# Designing a nanobody against a HicB-like antitoxin

The surface this nanobody covers is a stretch of beta strands and loops on a bacterial HicB-like antitoxin domain-containing protein. It combines hydrophobic side chains, exposed backbone and acidic residues.

Target sequence: MTMRAIKIIVEKHNDGYIAYPLGIKGVVVGEGDSYEEALADVKSAIHCHIETFGQEVLEEESTVLEAFVAEAEVPI

Starting nanobody: EVQLVESGGGLVQPGRSLTLSCAASGFTLSRSIKGWYRQAPGKQRELVAAIFRIQTSYADSVKGRFTISRDNAKNSIYLQMNSLRPEDTALYYCAASRPRSKQEYWGQGTQVTVSS

Structure prediction before any mutation:
């Protein structure tokens, strides 16, 4: 059994939470009524995605090292 | 009232390019999983390309030739189709859904015909 650390973005919205991975080819989304539920759901969705399409969906050449949320003023 | 309206289809020769557009009204595409599907006569509808946030997905048959993109300000998505082949002939649909919803929205389709 091989484990891989995958970076996941979790977003809170008015109607719940959604989560999605970085560094995986394809569109994979998890959801829930809480942070923990959405995280668990996307982990399951990632597992199914890899089972369906093979490990080549893991983007070895473009691995996200870090991700940040920033707020900046932009002229408009 | 929710609408997805496709445009840009037509008759083109093999090897040429087309750009399909899909504009949404009645809801915002930016939170939606959205994409392009196609259905050739006598075949099942198949996913061509999808986009959500930074994620994109393509059917194997179109990888390297087709590119999906979005313009959130125009509430629109696009499909750039290069190196078109006769087997790309199909009715192309724009579709969208929200991650938390089972509601899917579909356009009426735009015909793409690739023939000599």
């Amino acid at each position: 059994m091989t484990m891989r650390a995958i970076k996941i973005i979790v977003e809170k919205h008015n109607d719940g939470y959604i989560a999605y991975p970085l560094g995986i080819k394809g569109v994979v989304v998890g959801e829930g009524d809480s942070y923990e539920e959405a995280l668990a759901d996307v982990k399951s969705a990632i597992h199914c995605h890899i089972e369906t399409f093979g490990q080549e969906v893991l983007e070895e050449e473009s691995t996200v090292l870090e991700a940040f949320v920033a707020e900046a003023e932009v002229p408009i | 009232e929710v609408q997805l309206v496709e445009s840009g289809g037509g008759l083109v020769q093999p090897g040429r390019s087309l750009t399909l557009s899909c504009a949404a009204s009645g809801f915002t595409l930016s939170r939606s999983i959205k994409g392009w599907y196609r259905q050739a006569p006598g075949k099942q509808r198949e996913l061509v390309a999808a986009i959500f946030r930074i994620q994109t997905s393509y059917a194997d048959s179109v990888k390297g030739r087709f590119t999906i993109s979005r313009d959130n300000a125009k509430n629109s998505i696009y499909l750039q189709m290069n190196s078109l082949r006769p087997e790309d002939t199909a009715l192309y649909y724009c579709a969208a859904s929200r991650p938390r919803s089972k509601q899917e929205y579909w356009g009426q389709g735009t015909q793409v015909t690739v023939s000599s």

All structures and binding outcomes here are computational estimates, not measurements. Residues are numbered sequentially along each chain, without an antibody scheme. Every mutation is in the nanobody, and each mutant is compared with the best design so far, called the reference.

## CDR2 and its neighbours

Q: Nanobody Ser57 in CDR2 rests against target Gly26. What does S57Q do?

A: The predicted effect is neutral, and the reference stays. Gln57 adds packing and a hydrogen bond to the backbone at target Val27, without evident benefit.

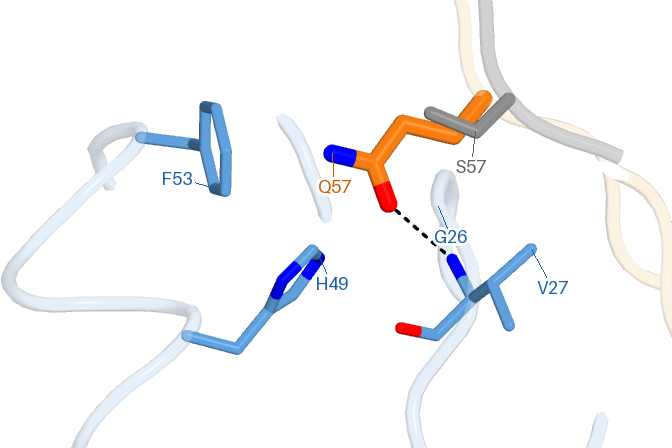
S57Q near target Gly26 and Val27, with the old side chain gray, the new one orange and target residues blue. In every panel, a dashed line is a polar contact in that particular model; the text goes by what most predictions agree on, which may be fewer bonds.

Q: In CDR2, Ala50 grazes target Val27, and Thr56 shares a backbone hydrogen bond with target Gly26. How does A50Y with T56F fare?

A: The predicted effect is negative. No reliable binding pose emerges; one or both rings may crowd the interface.

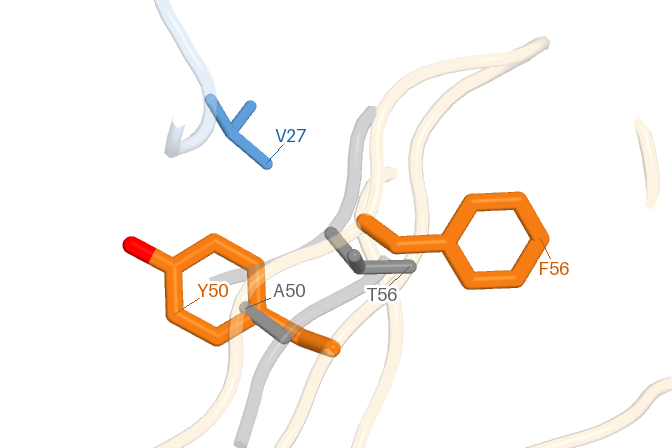
A50Y and T56F beside target Val27.

Q: CDR2's Phe52 lies against target Ile18, Tyr20 and Val29, and Ser57 against target Gly26. What about F52Y with S57L?

A: This pair has a negative predicted effect and no dependable pose. A hydroxyl may suit the hydrophobic patch poorly, though S57L could be responsible.

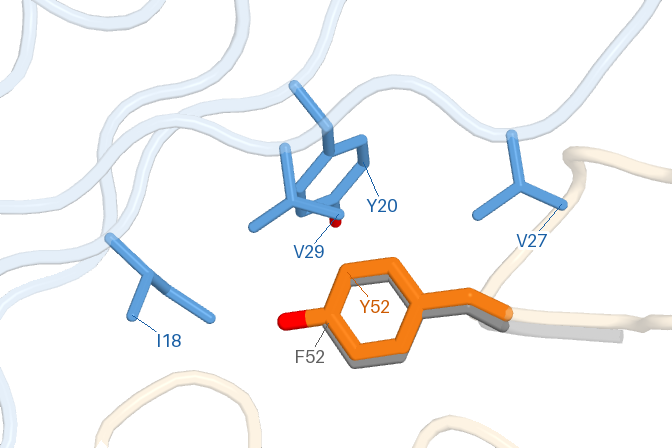
F52Y among target Ile18, Tyr20 and Val29.

Q: CDR1's Arg31 hydrogen-bonds to target His13 and forms a salt bridge with target Asp15, while Thr56 bonds to target Gly26. What follows from R31N with T56L?

A: The predicted effect is positive, and this mutant becomes the reference. Asn31 only brushes target His13, Leu56 keeps the backbone bond, and nanobody Arg100 gains a salt bridge with target Glu31. That bridge may help, but neither mutation can be credited alone.

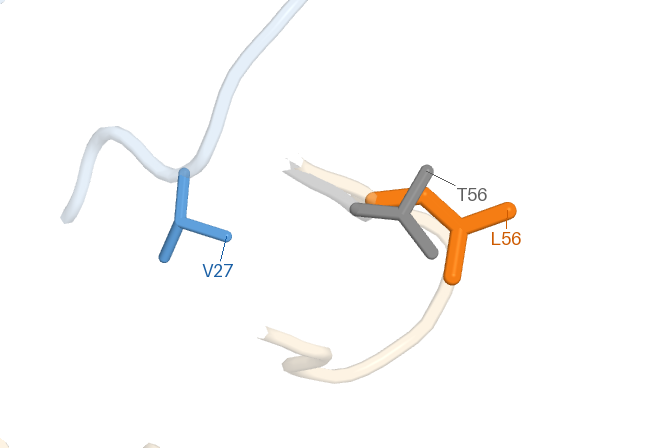
T56L beside target Val27.

## Charged contacts and the interface rim

Q: CDR2's Arg53 pairs with target Glu11 and leans on target Tyr20. CDR3's Arg100 forms salt bridges with target Glu31 and Asp33. What happens with R53G and R100H?

A: The predicted effect is strongly negative. The nanobody cannot be placed reliably, plausibly because both charged anchors are gone.

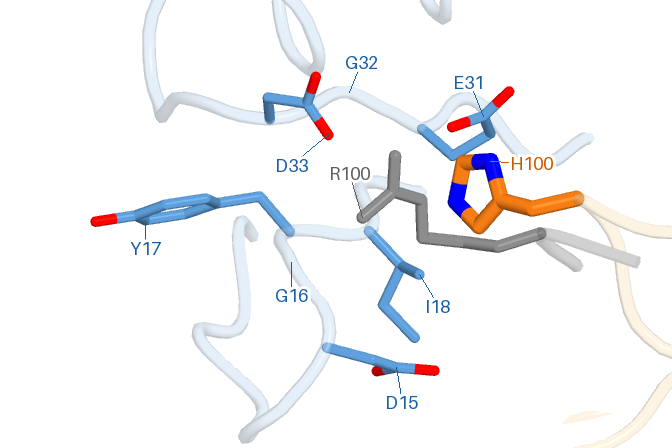
R100H laid onto the earlier design's pose, near target Asp15, Glu31 and Asp33.

Q: CDR1's Ser30 has no stable target contact, and Ser57 touches target Gly26. What does S30Y with S57Q do?

A: With a positive predicted effect, both mutations enter the reference. Gln57 again bonds to the backbone of target Val27, while Tyr30 makes no lasting contact. Since S57Q alone is neutral in the starting design, the contacts do not fully explain the gain.

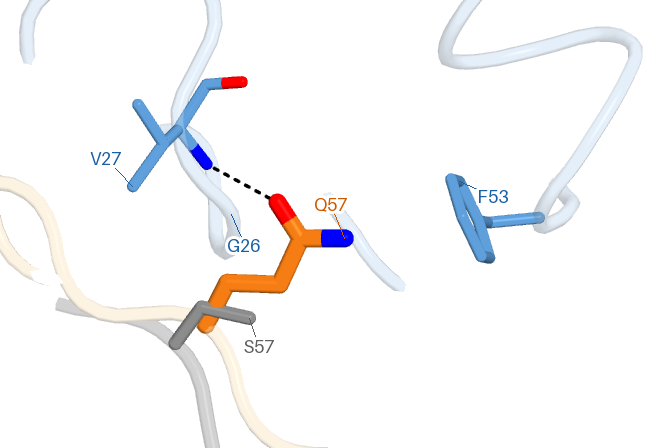
S57Q near target Gly26, Val27 and Phe53.

## CDR3 and the surface beneath it

Q: Besides its salt bridges, nanobody Arg100 hydrogen-bonds to the backbone of target Asp15 and Gly32. How does R100S fare?

A: Its predicted effect is negative. Ser100 makes just a hydrogen bond to target Asp15, and a short, neutral side chain probably cannot serve this acidic patch.

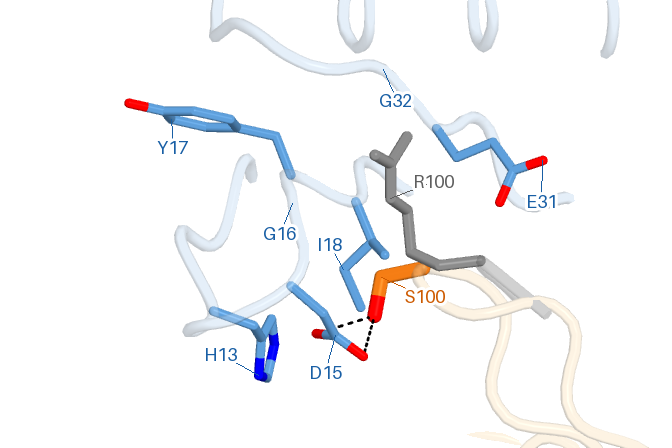
R100S near target Asp15, Glu31 and Gly32.

Q: CDR3's Pro99 sits on target Ile18 and Val29. What does P99I do?

A: The predicted effect is positive, making this the reference. Ile99 keeps both contacts and reaches target Glu31. Nanobody Ile33 now meets target Val27, and nanobody Lys102 pairs with target Glu31. Isoleucine may cover the strands more fully or let the loop settle differently.

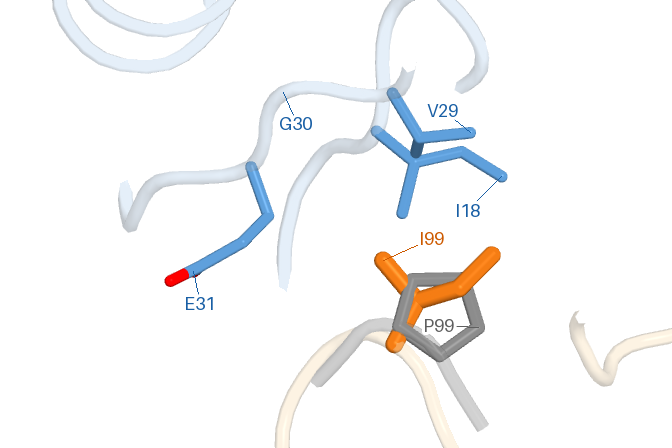
P99I over target Ile18, Val29 and Glu31.

Q: Nanobody Arg100 also lies along target Asp15, Gly16 and Ile18. What about R100I?

A: Here the predicted effect is negative. Ile100 keeps those contacts but loses the salt bridges and hydrogen bonds, suggesting that packing alone is insufficient.

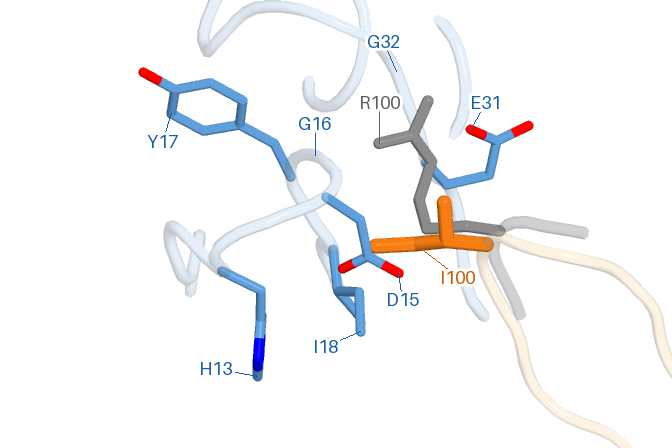
R100I near target Asp15, Gly16 and Ile18.

Q: Nanobody Gln57 bonds to the backbone of target Val27, and Arg100 engages the acidic patch. What comes of Q57Y with R100S?

A: A large negative effect is predicted. Tyr57 touches only target Gly26, and Ser100 bonds only to target Asp15. R100S alone costs less on an earlier reference, so losing glutamine's bond may add to the harm.

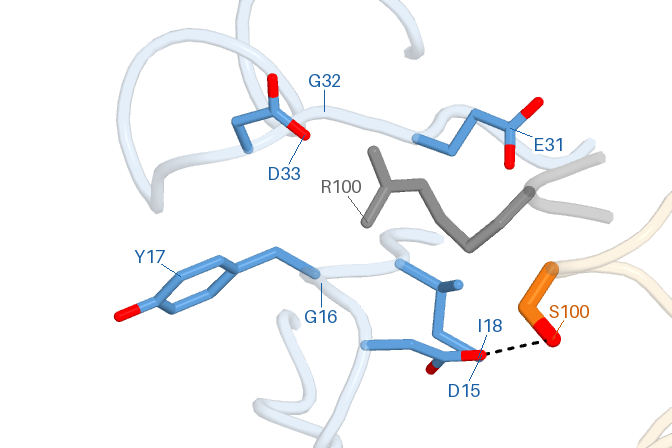
R100S near target Asp15, Glu31 and Asp33.

## Exposed backbone and the hydrophobic patch

Q: CDR2's Gln55 touches target Val27 and hydrogen-bonds to the backbone of target Val28. What does Q55I do?

A: The predicted effect is strongly negative. Ile55 contacts target Tyr20 and Val27, but the hydrogen bond disappears, as does the one between nanobody Leu56 and target Gly26. The amide probably helps align CDR2 with the target backbone.

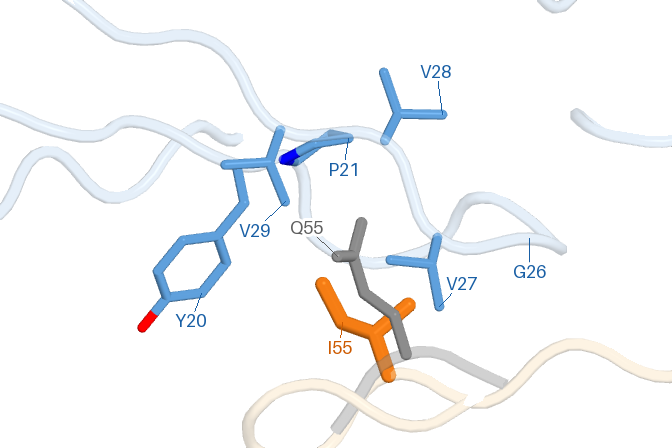
Q55I near target Tyr20, Gly26, Val27 and Val28.

Q: Nanobody Gln55 bonds to target Val28, while Ile99 covers target Ile18, Val29 and Glu31. How does Q55L with I99N fare?

A: Its predicted effect is sharply negative, with no trustworthy pose. Leucine lacks the amide and asparagine brings polarity to a hydrophobic contact, so either could contribute.

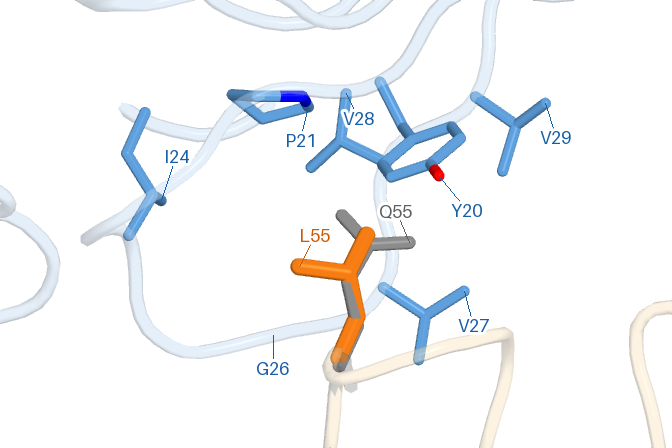
Q55L near target Tyr20, Val27 and Val28.

Q: Nanobody Phe52 covers the hydrophobic patch, and Gln57 bonds to target Val27. What happens with F52I and Q57H?

A: A strongly negative effect is predicted, and the pose is unresolved. Losing the broad ring, the amide or both may be the cause.

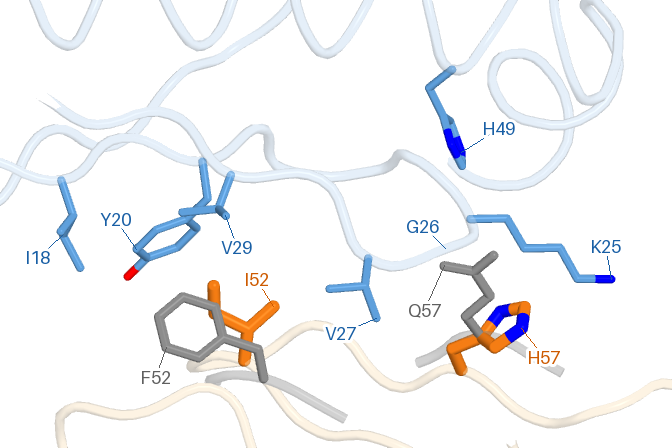
F52I and Q57H with target Ile18, Tyr20, Gly26 and Val27.

Q: Nanobody Arg53 pairs with target Glu11, and Ile99 rests on target Ile18, Val29 and Glu31. What about R53Y with I99R?

A: The predicted effect is large and negative. No reliable pose is found, perhaps because a salt bridge is removed while a charge lands on hydrophobic surface.

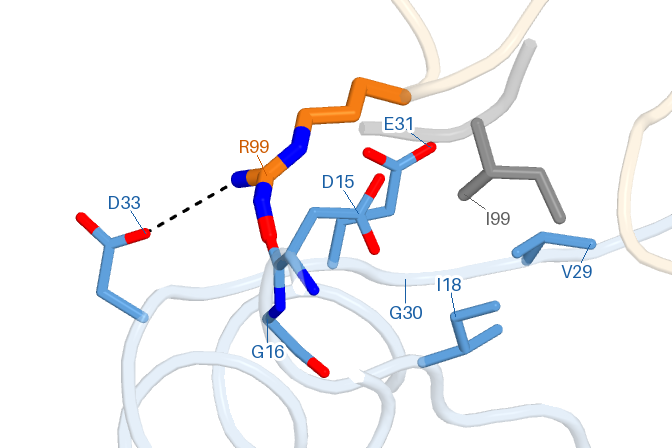
I99R near target Ile18, Val29 and Glu31.

## CDR1 and the central contacts

Q: Neither Leu29 nor Lys34 in CDR1 touches the target consistently. What does L29V with K34M do?

A: The predicted effect is positive, and the pair joins the reference. Neither new residue makes steady contact, so the interface offers no direct explanation; a change in loop support is possible.

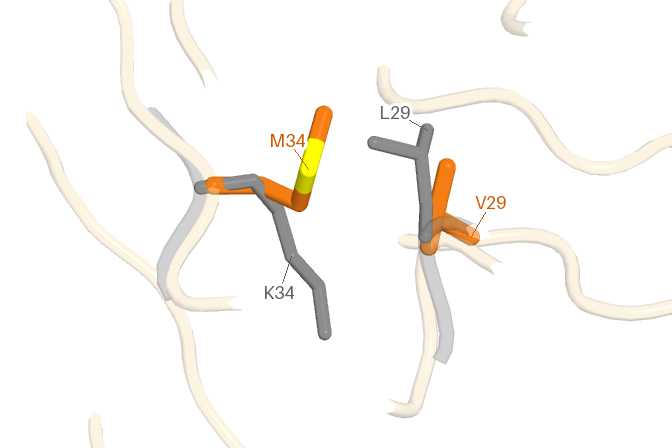
L29V and K34M, with no target residue close enough to be drawn.

Q: Nanobody Gln55 still touches target Val27 and bonds to target Val28. How does Q55W fare?

A: This mutant's predicted effect is negative. Trp55 spreads over target Tyr20, Leu22 and Val27 without the hydrogen bond. Nanobody Phe52 trades target Ile18 for Val27, nanobody Arg53 leaves target Tyr20, and nanobody Gln57 reaches target Phe53. The added packing apparently cannot repay these losses.

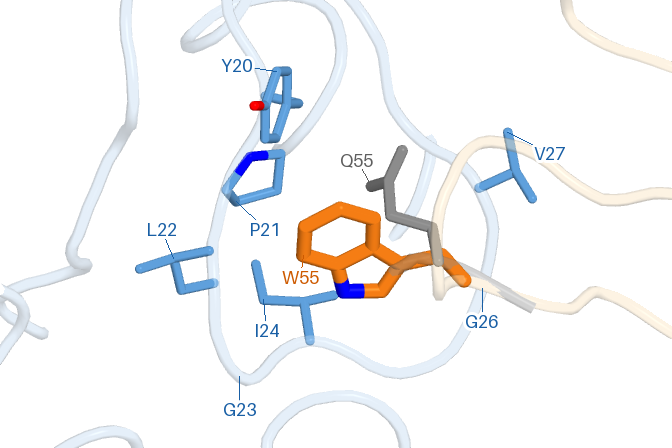
Q55W near target Tyr20, Leu22 and Val27.

Q: Nanobody Phe52 sits on the hydrophobic patch, and Arg100 pairs with target Glu31 and Asp33. What follows from F52I with R100H?

A: The predicted effect is strongly negative, with no credible pose. Isoleucine offers less surface and histidine is shorter and mostly neutral, so both contacts may suffer.

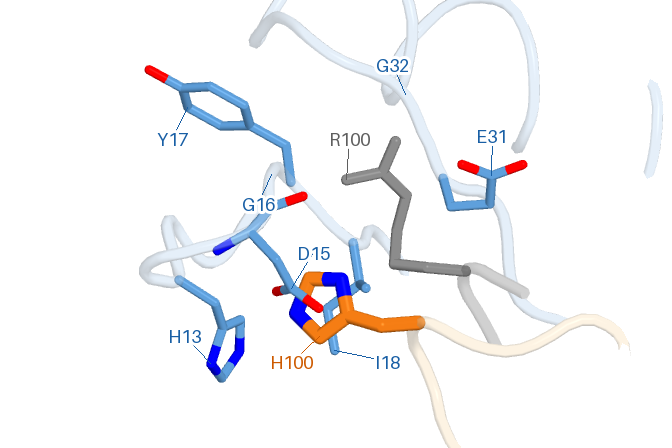
R100H laid onto the earlier design's pose, near target Asp15 and Glu31.

Q: Nanobody Gln57 bonds to target Val27, and Ile99 spans target Ile18, Val29 and Glu31. What does Q57D with I99P do?

A: A negative effect is predicted. Asp57 touches only target Gly26, Pro99 misses target Glu31, and nanobody Ile33 leaves target Val27. Undoing P99I probably explains at least part of this.

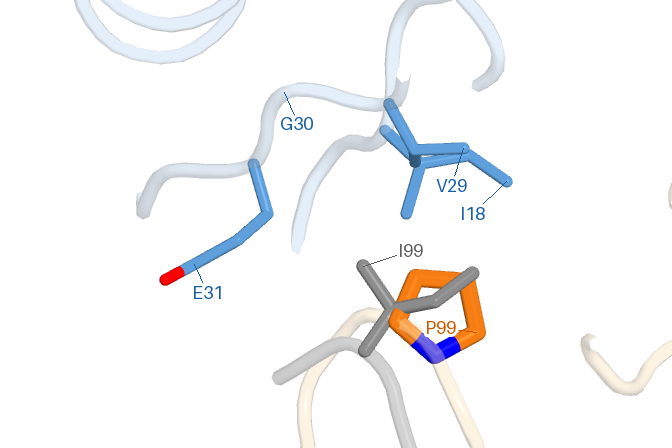
I99P over target Ile18, Val29 and Glu31.

Q: Nanobody Phe52 and Arg53 both touch target Tyr20, and Arg53 pairs with target Glu11. What comes of F52I with R53N?

A: The predicted effect is heavily negative, and placement is uncertain. Losing the ring and the neighbouring salt bridge together may unseat CDR2.

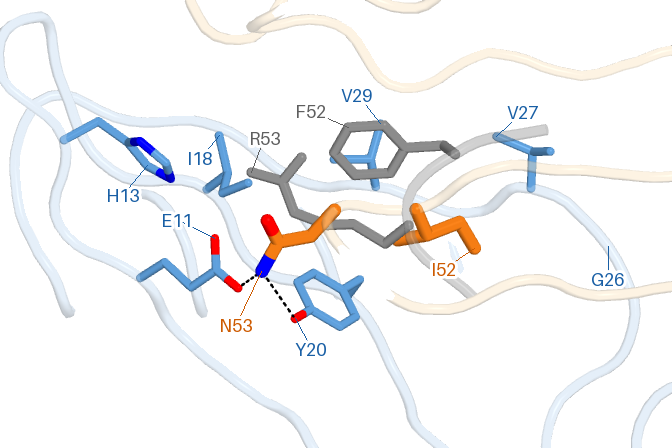
F52I and R53N near target Glu11, Ile18, Tyr20 and Val29.

## The whole interface

The best design carries L29V, S30Y, R31N, K34M, T56L, S57Q and P99I. Their combined predicted effect is strongly positive relative to the start, and the interface is modelled with moderate confidence.

Final nanobody: EVQLVESGGGLVQPGRSLTLSCAASGFTVYNSIMGWYRQAPGKQRELVAAIFRIQLQYADSVKGRFTISRDNAKNSIYLQMNSLRPEDTALYYCAASRIRSKQEYWGQGTQVTVSS

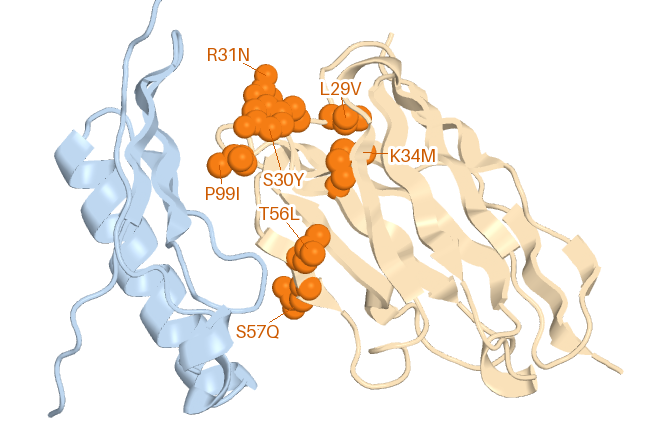
The final complex, with the target pale blue, the nanobody pale orange and side chains that differ from the start as orange spheres.

The predictions favor a binder that meets three kinds of surface. Over target Ile18, Tyr20 and Val29, they favor hydrophobic side chains: Phe52, and isoleucine over proline at 99. Against the acidic residues, they favor Arg100 for target Glu31 and Asp33, and Arg53 for target Glu11. Along the target backbone from Gly26 to Val28, they favor hydrogen bonds from Gln55, the backbone of position 56 and, less certainly, Gln57.

Single mutations support the preferences at binder positions 55, 99 and 100, whereas those at 52 and 53 rest on paired mutations. The predictions argue against trading the Gln55 amide for hydrophobic bulk or removing the Arg100 charge, and more tentatively against replacing Phe52 or Arg53 or making position 99 polar.